Client: My target is a Nudix hydrolase domain-containing protein from Morganellaceae: MINEYKHFTATAMIRNSKGEFLLHKHPKLGFWLPPGGHIETNEEPQDAVIREVLEETGLACRVVDCAYPMKNKVSNSKHVHVLPMPLAILKEFIADNKKGDHWHIDMIYLCELITPNVMPDSTFCWIPFDEMSSLDIPDDVIELASMVNTYHTLNHTMFDSHD

The starting nanobody is: QVQLQESGGGLVQAGGSLRLSCAGSGRTFRSFAMAWFRQAPGKEREFVSSILKSDDKTVYRDSVKGRFTIARDNAANAVYLQMNSLKPEDTAVYYCAAIDTYGNDVYWGQGTQVTVSS

Structure prediction before any mutation:
Amino acid sequence: MINEYKHFTATAMIRNSKGEFLLHKHPKLGFWLPPGGHIETNEEPQDAVIREVLEETGLACRVVDCAYPMKNKVSNSKHVHVLPMPLAILKEFIADNKKGDHWHIDMIYLCELITPNVMPDSTFCWIPFDEMSSLDIPDDVIELASMVNTYHTLNHTMFDSHD
Amino acid sequence: QVQLQESGGGLVQAGGSLRLSCAGSGRTFRSFAMAWFRQAPGKEREFVSSILKSDDKTVYRDSVKGRFTIARDNAANAVYLQMNSLKPEDTAVYYCAAIDTYGNDVYWGQGTQVTVSS
Repeated sequence: MINEYKHFTATAMIRNSKGEFLLHKHPKLGFWLPPGGHIETNEEPQDAVIREVLEETGLACRVVDCAYPMKNKVSNSKHVHVLPMPLAILKEFIADNKKGDHWHIDMIYLCELITPNVMPDSTFCWIPFDEMSSLDIPDDVIELASMVNTYHTLNHTMFDSHD
Repeated sequence: QVQLQESGGGLVQAGGSLRLSCAGSGRTFRSFAMAWFRQAPGKEREFVSSILKSDDKTVYRDSVKGRFTIARDNAANAVYLQMNSLKPEDTAVYYCAAIDTYGNDVYWGQGTQVTVSS
């Protein structure tokens, strides 16, 4: 019997000015992973990722709106608030002997530090992109880091030229 | 604007206790995640503890868990850090921070010195 129960999660891709990514080796799983966790009841996803980053790493961050540059956009109004677009949304299988196997609907946000002079929790390290393939790291984390690098390049070339 | 003022630092012997206070003016603390950070000489500032805005969930650095307790009083617009069983390694300037995730800002206090002698 396939378990279709789903939890909603938010994950932060955080890249510093050196092009390094904030990751930790998960103590139980042994994989290198970015910070993140469950979205709580009545919690908005962008608030969840900021909370999880603070709780796990001790860093404060802001969420980058990864919206595609379109001519027409939904406008903010009294009754409609536009939330930042995640970098990606993934459905991830989670093996869990204690709580049962299930899925995460994982909202992946690009985040930027607003506390750059704060040391992260000692379980987290800044990992250069070109060193990630030598780690025990899921392929999707490397692919997400590559997407972040592409986003950074596009925003420097496309948006700077259209000021 | 948020202005933060820490108090309650000082010199204490190892094993002793101190209670830090952070009083705010301007906007209420209810809408912020409130946190304590510390910076020892020659080190980078590091996270100590936080209390979240909506349900008072608390987070602690592992090295202080069980010894430090953070609490918020929204009516008084204040946050407190009770520090028990102090160690020389806890010697640092302690900073209060108000983290505004909607405005993407962090507001810092000026810091209060805590010195733990052996």

How does it sit?

Consultant: Every structure and outcome here is a computed prediction, with nothing measured experimentally. Numbering is sequential along each chain, not an antibody scheme.

In CDR3, Ile99 lies against target Leu54 and Ala60, Tyr102 hydrogen-bonds to target Asp47, and Val106 meets target Ile114 and Thr115. CDR2 rests on the target helix carrying Arg51 and Glu55, and its Lys57 forms a salt bridge with target Glu40. The framework covers the target loop around Val118 and Met119.

Client: Taking that as the reference, what about Asn104Gly? This CDR3 asparagine leans on target Arg62.

Consultant: The variant is predicted to bind more tightly and becomes the reference. Gly104 hydrogen-bonds to target Arg62 through its backbone, and the pose shifts: binder Lys53 gains a salt bridge with target Glu44, while the framework loses contact with target Met119. Removing the side chain may let the loop settle differently.

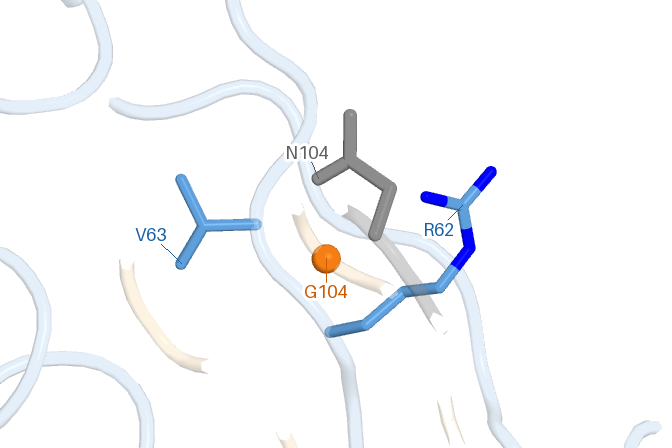
Asn104Gly near target Arg62 and Val63, with the old binder overlaid on the new pose, the old residue gray, the new orange and the target's residues blue. Throughout, dashed lines are the polar contacts of just the one model drawn; the text follows the consensus of the predictions, so the two can differ.

Client: In that pose, binder Ile99 touches target Ile114. How does Ile99Arg fare?

Consultant: It is expected to be a much weaker binder, and it cannot be placed reliably. A positive charge probably suits this partly nonpolar site poorly, especially near target Arg62.

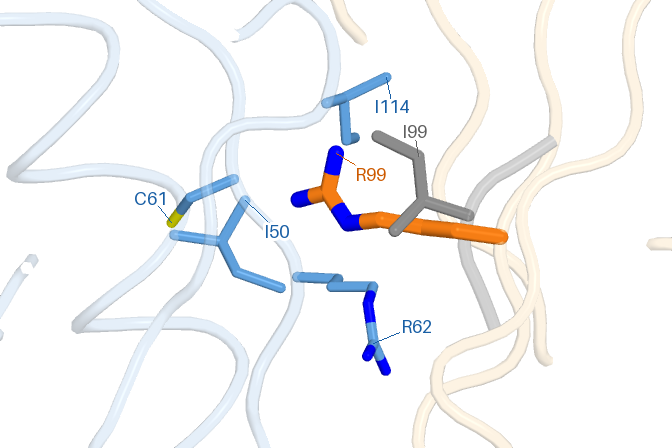
Ile99Arg overlaid on the earlier pose, with target Ile50, Cys61, Arg62 and Ile114.

Client: And Val59Trp + Tyr102Lys? Val59 in CDR2 contacts target Leu54 and Glu55, while Tyr102 now touches target Leu83.

Consultant: The pair is disfavored by the calculation, leaving no dependable pose. Tryptophan might crowd the helix, or lysine might sacrifice a useful aromatic contact, but the effects cannot be separated.

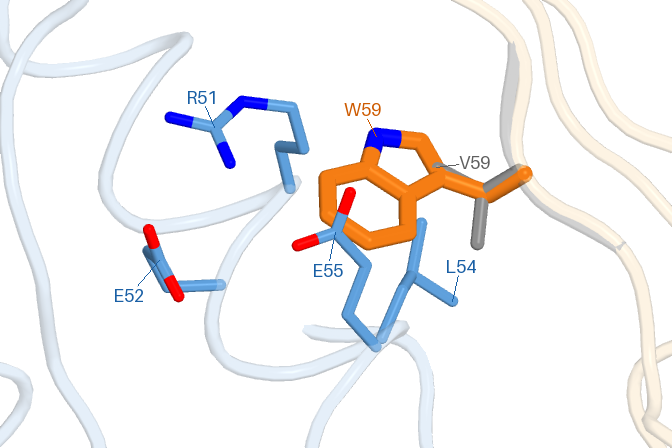
Val59Trp overlaid on the earlier pose, with target Arg51, Glu52, Leu54 and Glu55.

Client: Binder Val106 sits against target Arg62 and Ile114. What does Val106Leu do?

Consultant: It is predicted to destabilize the complex severely, and the binding arrangement becomes uncertain. Leucine is also nonpolar but branches farther from the backbone, so shape may be the problem.

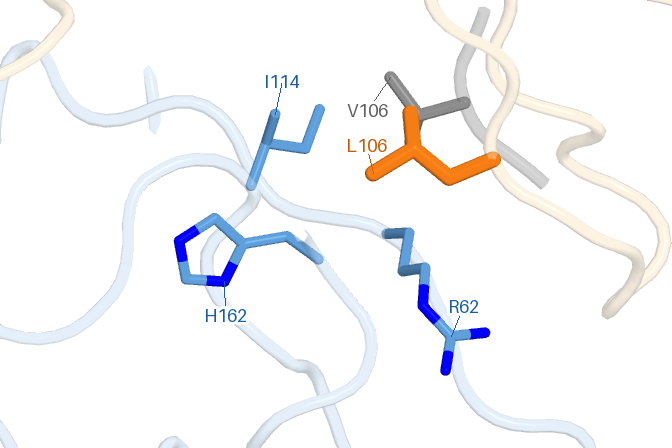
Val106Leu with target Arg62, Ile114 and His162.

Client: What about Ile99Trp, replacing the isoleucine beside target Ile114?

Consultant: This is expected to be a much stronger binder, and the substitution joins Asn104Gly in the reference. Trp99 spans target Ala60, Arg62 and Ile114 and hydrogen-bonds to the backbone of target Cys61. Binder Thr101 also trades a hydrogen bond with target Asp47 for a backbone pairing with target Val63. The indole plausibly suits this strand by offering both a broad face and an NH donor.

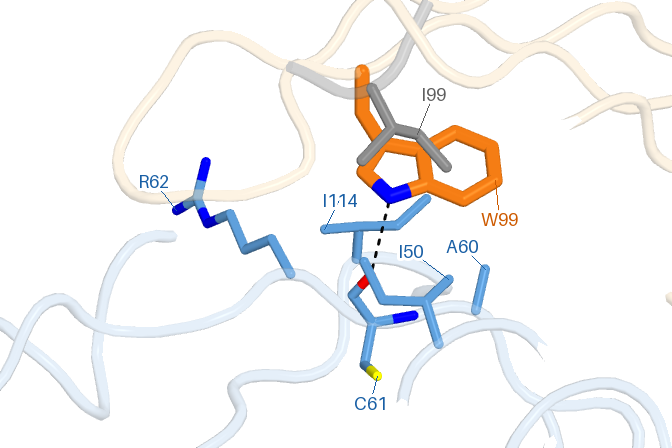
Ile99Trp with target Ile50, Ala60, Cys61, Arg62 and Ile114.

Client: The next round is Asp55Gln + Gly104Trp. Asp55 in CDR2 has no consistent partner, and Gly104 has its backbone bond to target Arg62.

Consultant: Together they are predicted to bind more weakly. Gln55 finds no regular partner either. Trp104 rests against target Arg62, and the backbone bond passes to binder Gly103. Bulk may hinder the loop, though neither substitution is isolated.

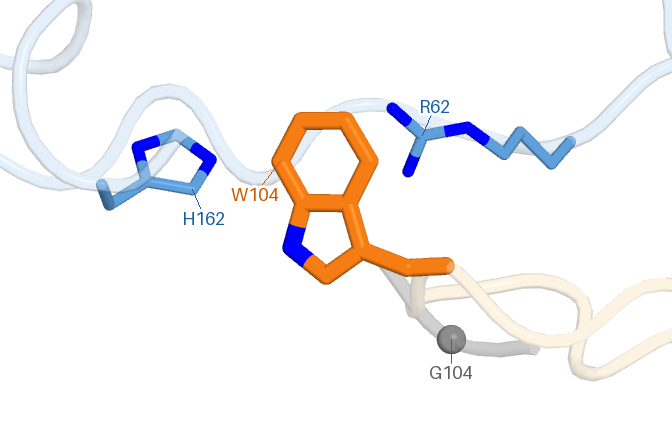
Gly104Trp with target Arg62 and His162.

Client: Asp105 in CDR3 makes no lasting target contact. How about Asp105Thr?

Consultant: The calculation disfavors it. Thr105 only grazes target Arg62, and binder Glu44 loses its contact with target Met119, regained with Trp99. Perhaps the negative charge helps near the arginine even without a direct bond.

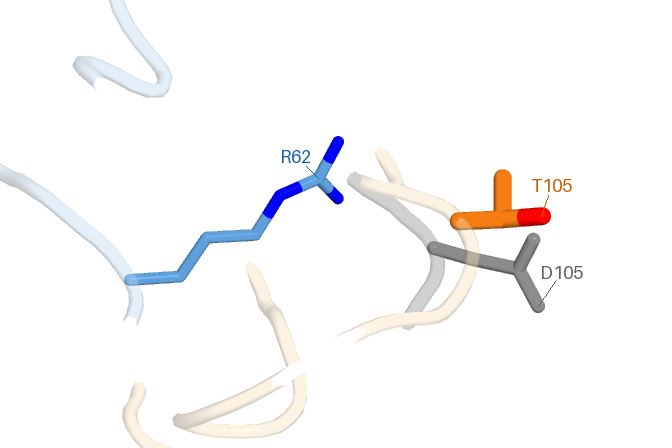
Asp105Thr with target Arg62.

Client: And Gly104Asp, at the glycine whose backbone bonds to target Arg62?

Consultant: Predicted binding is about the same, so the reference stays. Asp104 keeps that bond and adds a salt bridge to the arginine. Glycine is evidently not essential, and the new charge pair may just offset a cost in loop geometry or lost hydration.

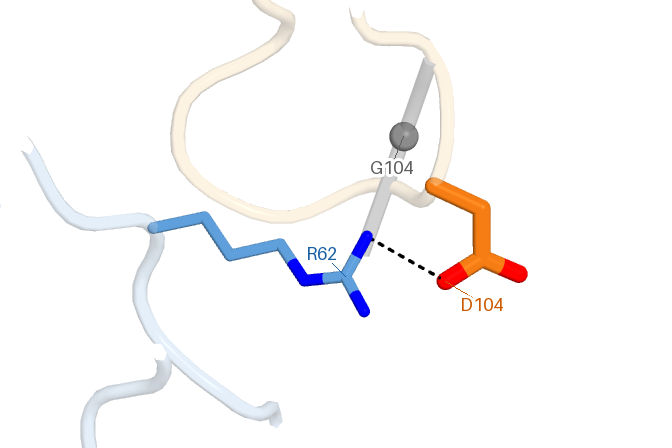
Gly104Asp with target Arg62.

Client: Binder Trp99 contacts target Ala60, Arg62, Ile114 and the Cys61 backbone. What happens with Trp99Phe?

Consultant: The variant is predicted to bind far more weakly, with no trustworthy placement. Phenylalanine is smaller and lacks the NH donor, suggesting that an aromatic ring alone is insufficient.

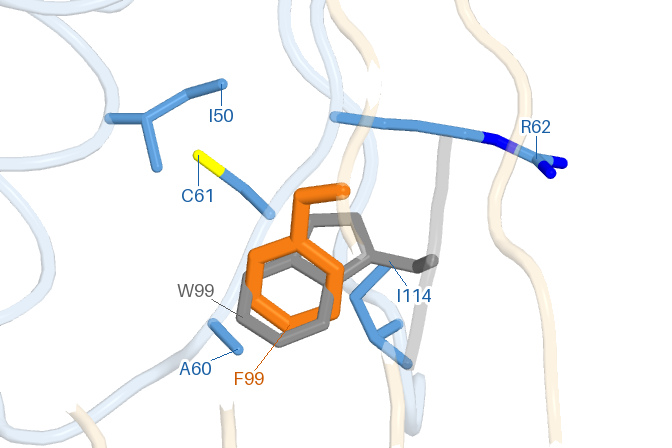
Trp99Phe with target Ile50, Ala60, Cys61, Arg62 and Ile114.

Client: Trp99Leu + Thr101Gln changes that same tryptophan, plus the threonine that touches target Ile50 and pairs with target Val63. What follows?

Consultant: The pair is strongly disfavored, and its contacts cannot be assigned. Losing the indole could be explanation enough, so this says little about glutamine itself.

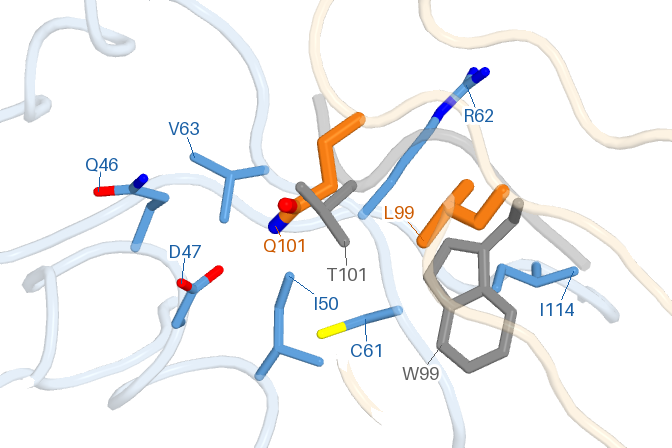
Trp99Leu + Thr101Gln with target residues including Ile50, Cys61, Val63 and Ile114.

Client: In the current reference, binder Val106 touches target Ile114. What of Val106Phe?

Consultant: A much weaker binder is expected. Phe106 reaches target Ile114 and Thr115, so the contacts alone don't explain the loss. The ring may fit awkwardly against that loop.

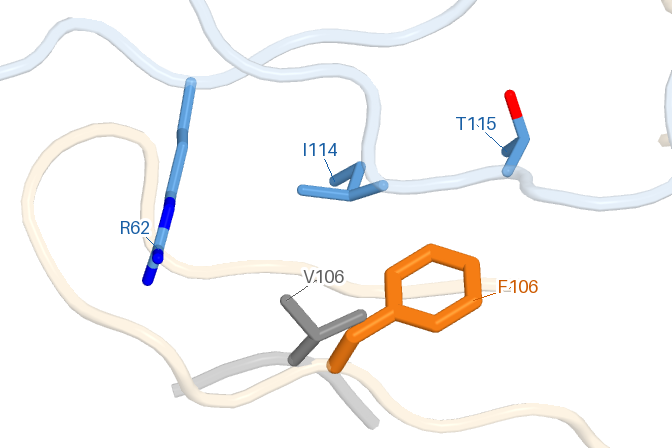
Val106Phe with target Arg62, Ile114 and Thr115.

Client: And Val106Trp, at the same contact with target Ile114?

Consultant: It is predicted to destabilize the complex greatly. Trp106 touches target Ala60 and Ile114, and binder Val59 gains target Arg51. Taken with leucine and phenylalanine, this suggests that larger hydrophobic side chains fit poorly here, even when they add contacts.

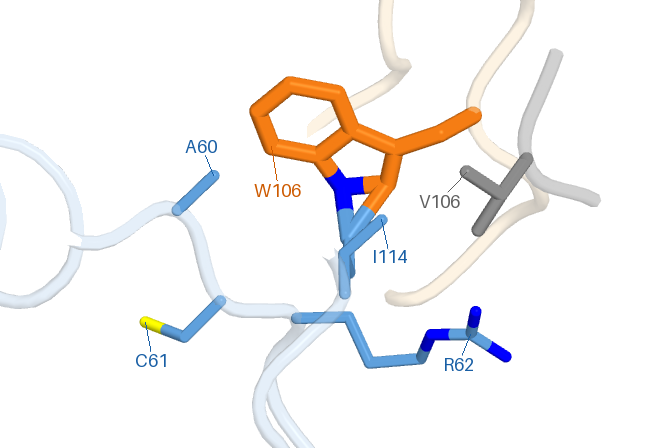
Val106Trp with target Ala60, Cys61, Arg62 and Ile114.

Client: How about Gly103Ala + Gly104Asn? These glycines make backbone hydrogen bonds to target Val63 and Arg62, respectively.

Consultant: That design is predicted to bind more weakly. Both new residues hydrogen-bond to target Arg62, Ala103 through its backbone, but position 103 no longer pairs with target Val63. The loop may need flexibility to align with the strand, although either substitution could be responsible.

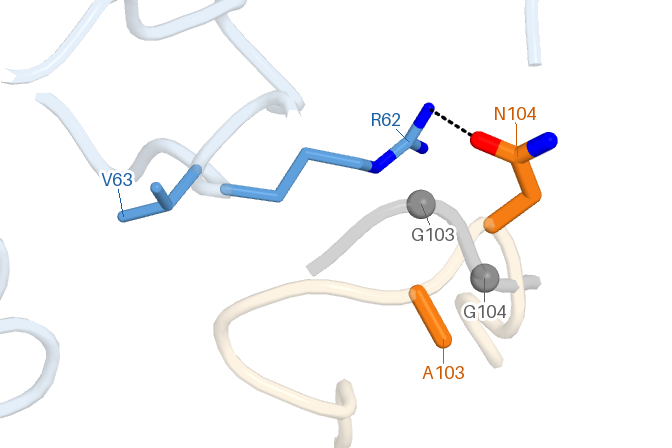
Gly103Ala + Gly104Asn with target Arg62 and Val63.

Client: What does Val106Gln do, where the valine meets target Ile114?

Consultant: The calculation shows no clear preference, and the reference keeps valine. Gln106 maintains the contact. Since glutamine is longer than valine, length alone seems not to be the obstacle, and a flexible chain with a polar tip appears acceptable.

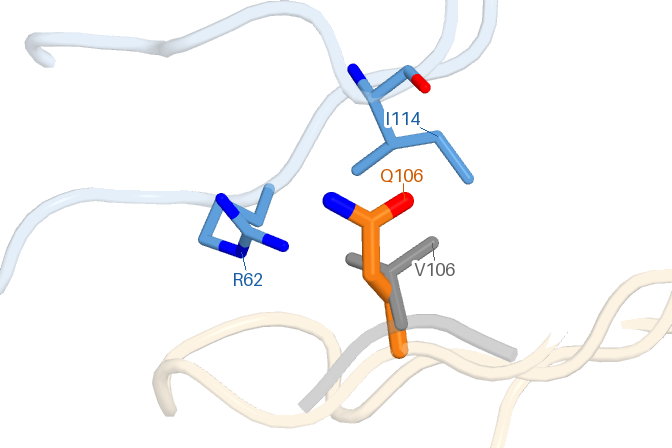
Val106Gln with target Arg62 and Ile114.

Client: And Asp56Gly + Trp99Ala? Asp56 in CDR2 has no persistent contact, while Trp99 lies across target Ala60, Cys61, Arg62 and Ile114.

Consultant: This is expected to be a far weaker binder, and no reliable pose emerges. Removing the indole is the likely cause, in line with the other replacements of Trp99, but an effect of Gly56 cannot be excluded.

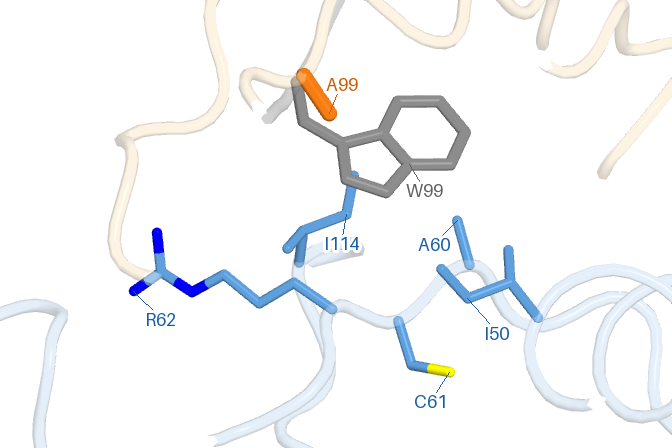
Trp99Ala overlaid on the earlier pose, with target Ile50, Ala60, Cys61, Arg62 and Ile114.

Client: What about Phe32Tyr + Val106Asp? Phe32 in CDR1 has no regular partner, and Val106 touches target Ile114.

Consultant: The pair is predicted to stabilize the complex, and both enter the reference. Asp106 stays against target Ile114 and adds a salt bridge with target Arg62, while Tyr32 makes no consistent contact. The charge pair is the more visible explanation, but neither substitution appears alone, so the credit remains open.

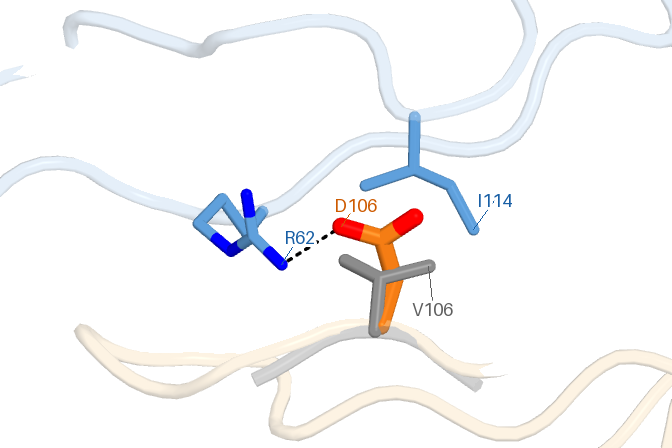
Val106Asp with target Arg62 and Ile114.

Client: Which design is best overall?

Consultant: The one carrying Phe32Tyr + Ile99Trp + Asn104Gly + Val106Asp, which is predicted to bind far more tightly than the start and has a confidently modelled interface: QVQLQESGGGLVQAGGSLRLSCAGSGRTFRSYAMAWFRQAPGKEREFVSSILKSDDKTVYRDSVKGRFTIARDNAANAVYLQMNSLKPEDTAVYYCAAWDTYGGDDYWGQGTQVTVSS

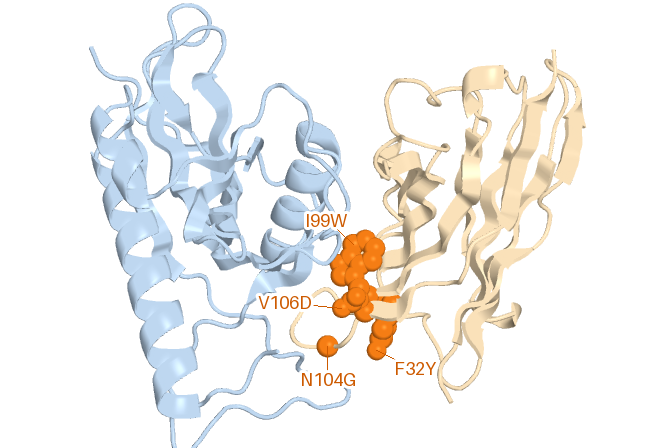
The whole final complex, with the target pale blue, the binder pale orange and the side chains that differ from the start as orange spheres.

Client: So what does this target want from a binder?

Consultant: The predictions favor a CDR3 fitted along the target strand from Cys61 to Val63. Above all they favor tryptophan at binder position 99, covering target Ala60 and Ile114 while bonding to the Cys61 backbone, with binder Thr101 pairing with target Val63. Glycines suit binder positions 103 and 104, though aspartate is tolerated at 104. At 106, valine and glutamine are comparable, and aspartate facing target Arg62 is favored, at least alongside binder Tyr32. Around this core, CDR2 holds the target helix and Glu40, while framework Phe37, Arg45 and Trp108 cover the target loop from Ile114 to Val118.

The calculation argues against arginine or smaller nonpolar residues at binder position 99, larger hydrophobic residues at 106, and threonine in place of Asp105. Tryptophan at 59 or 104 and lysine at 102 are also suspect, though seen only in paired substitutions.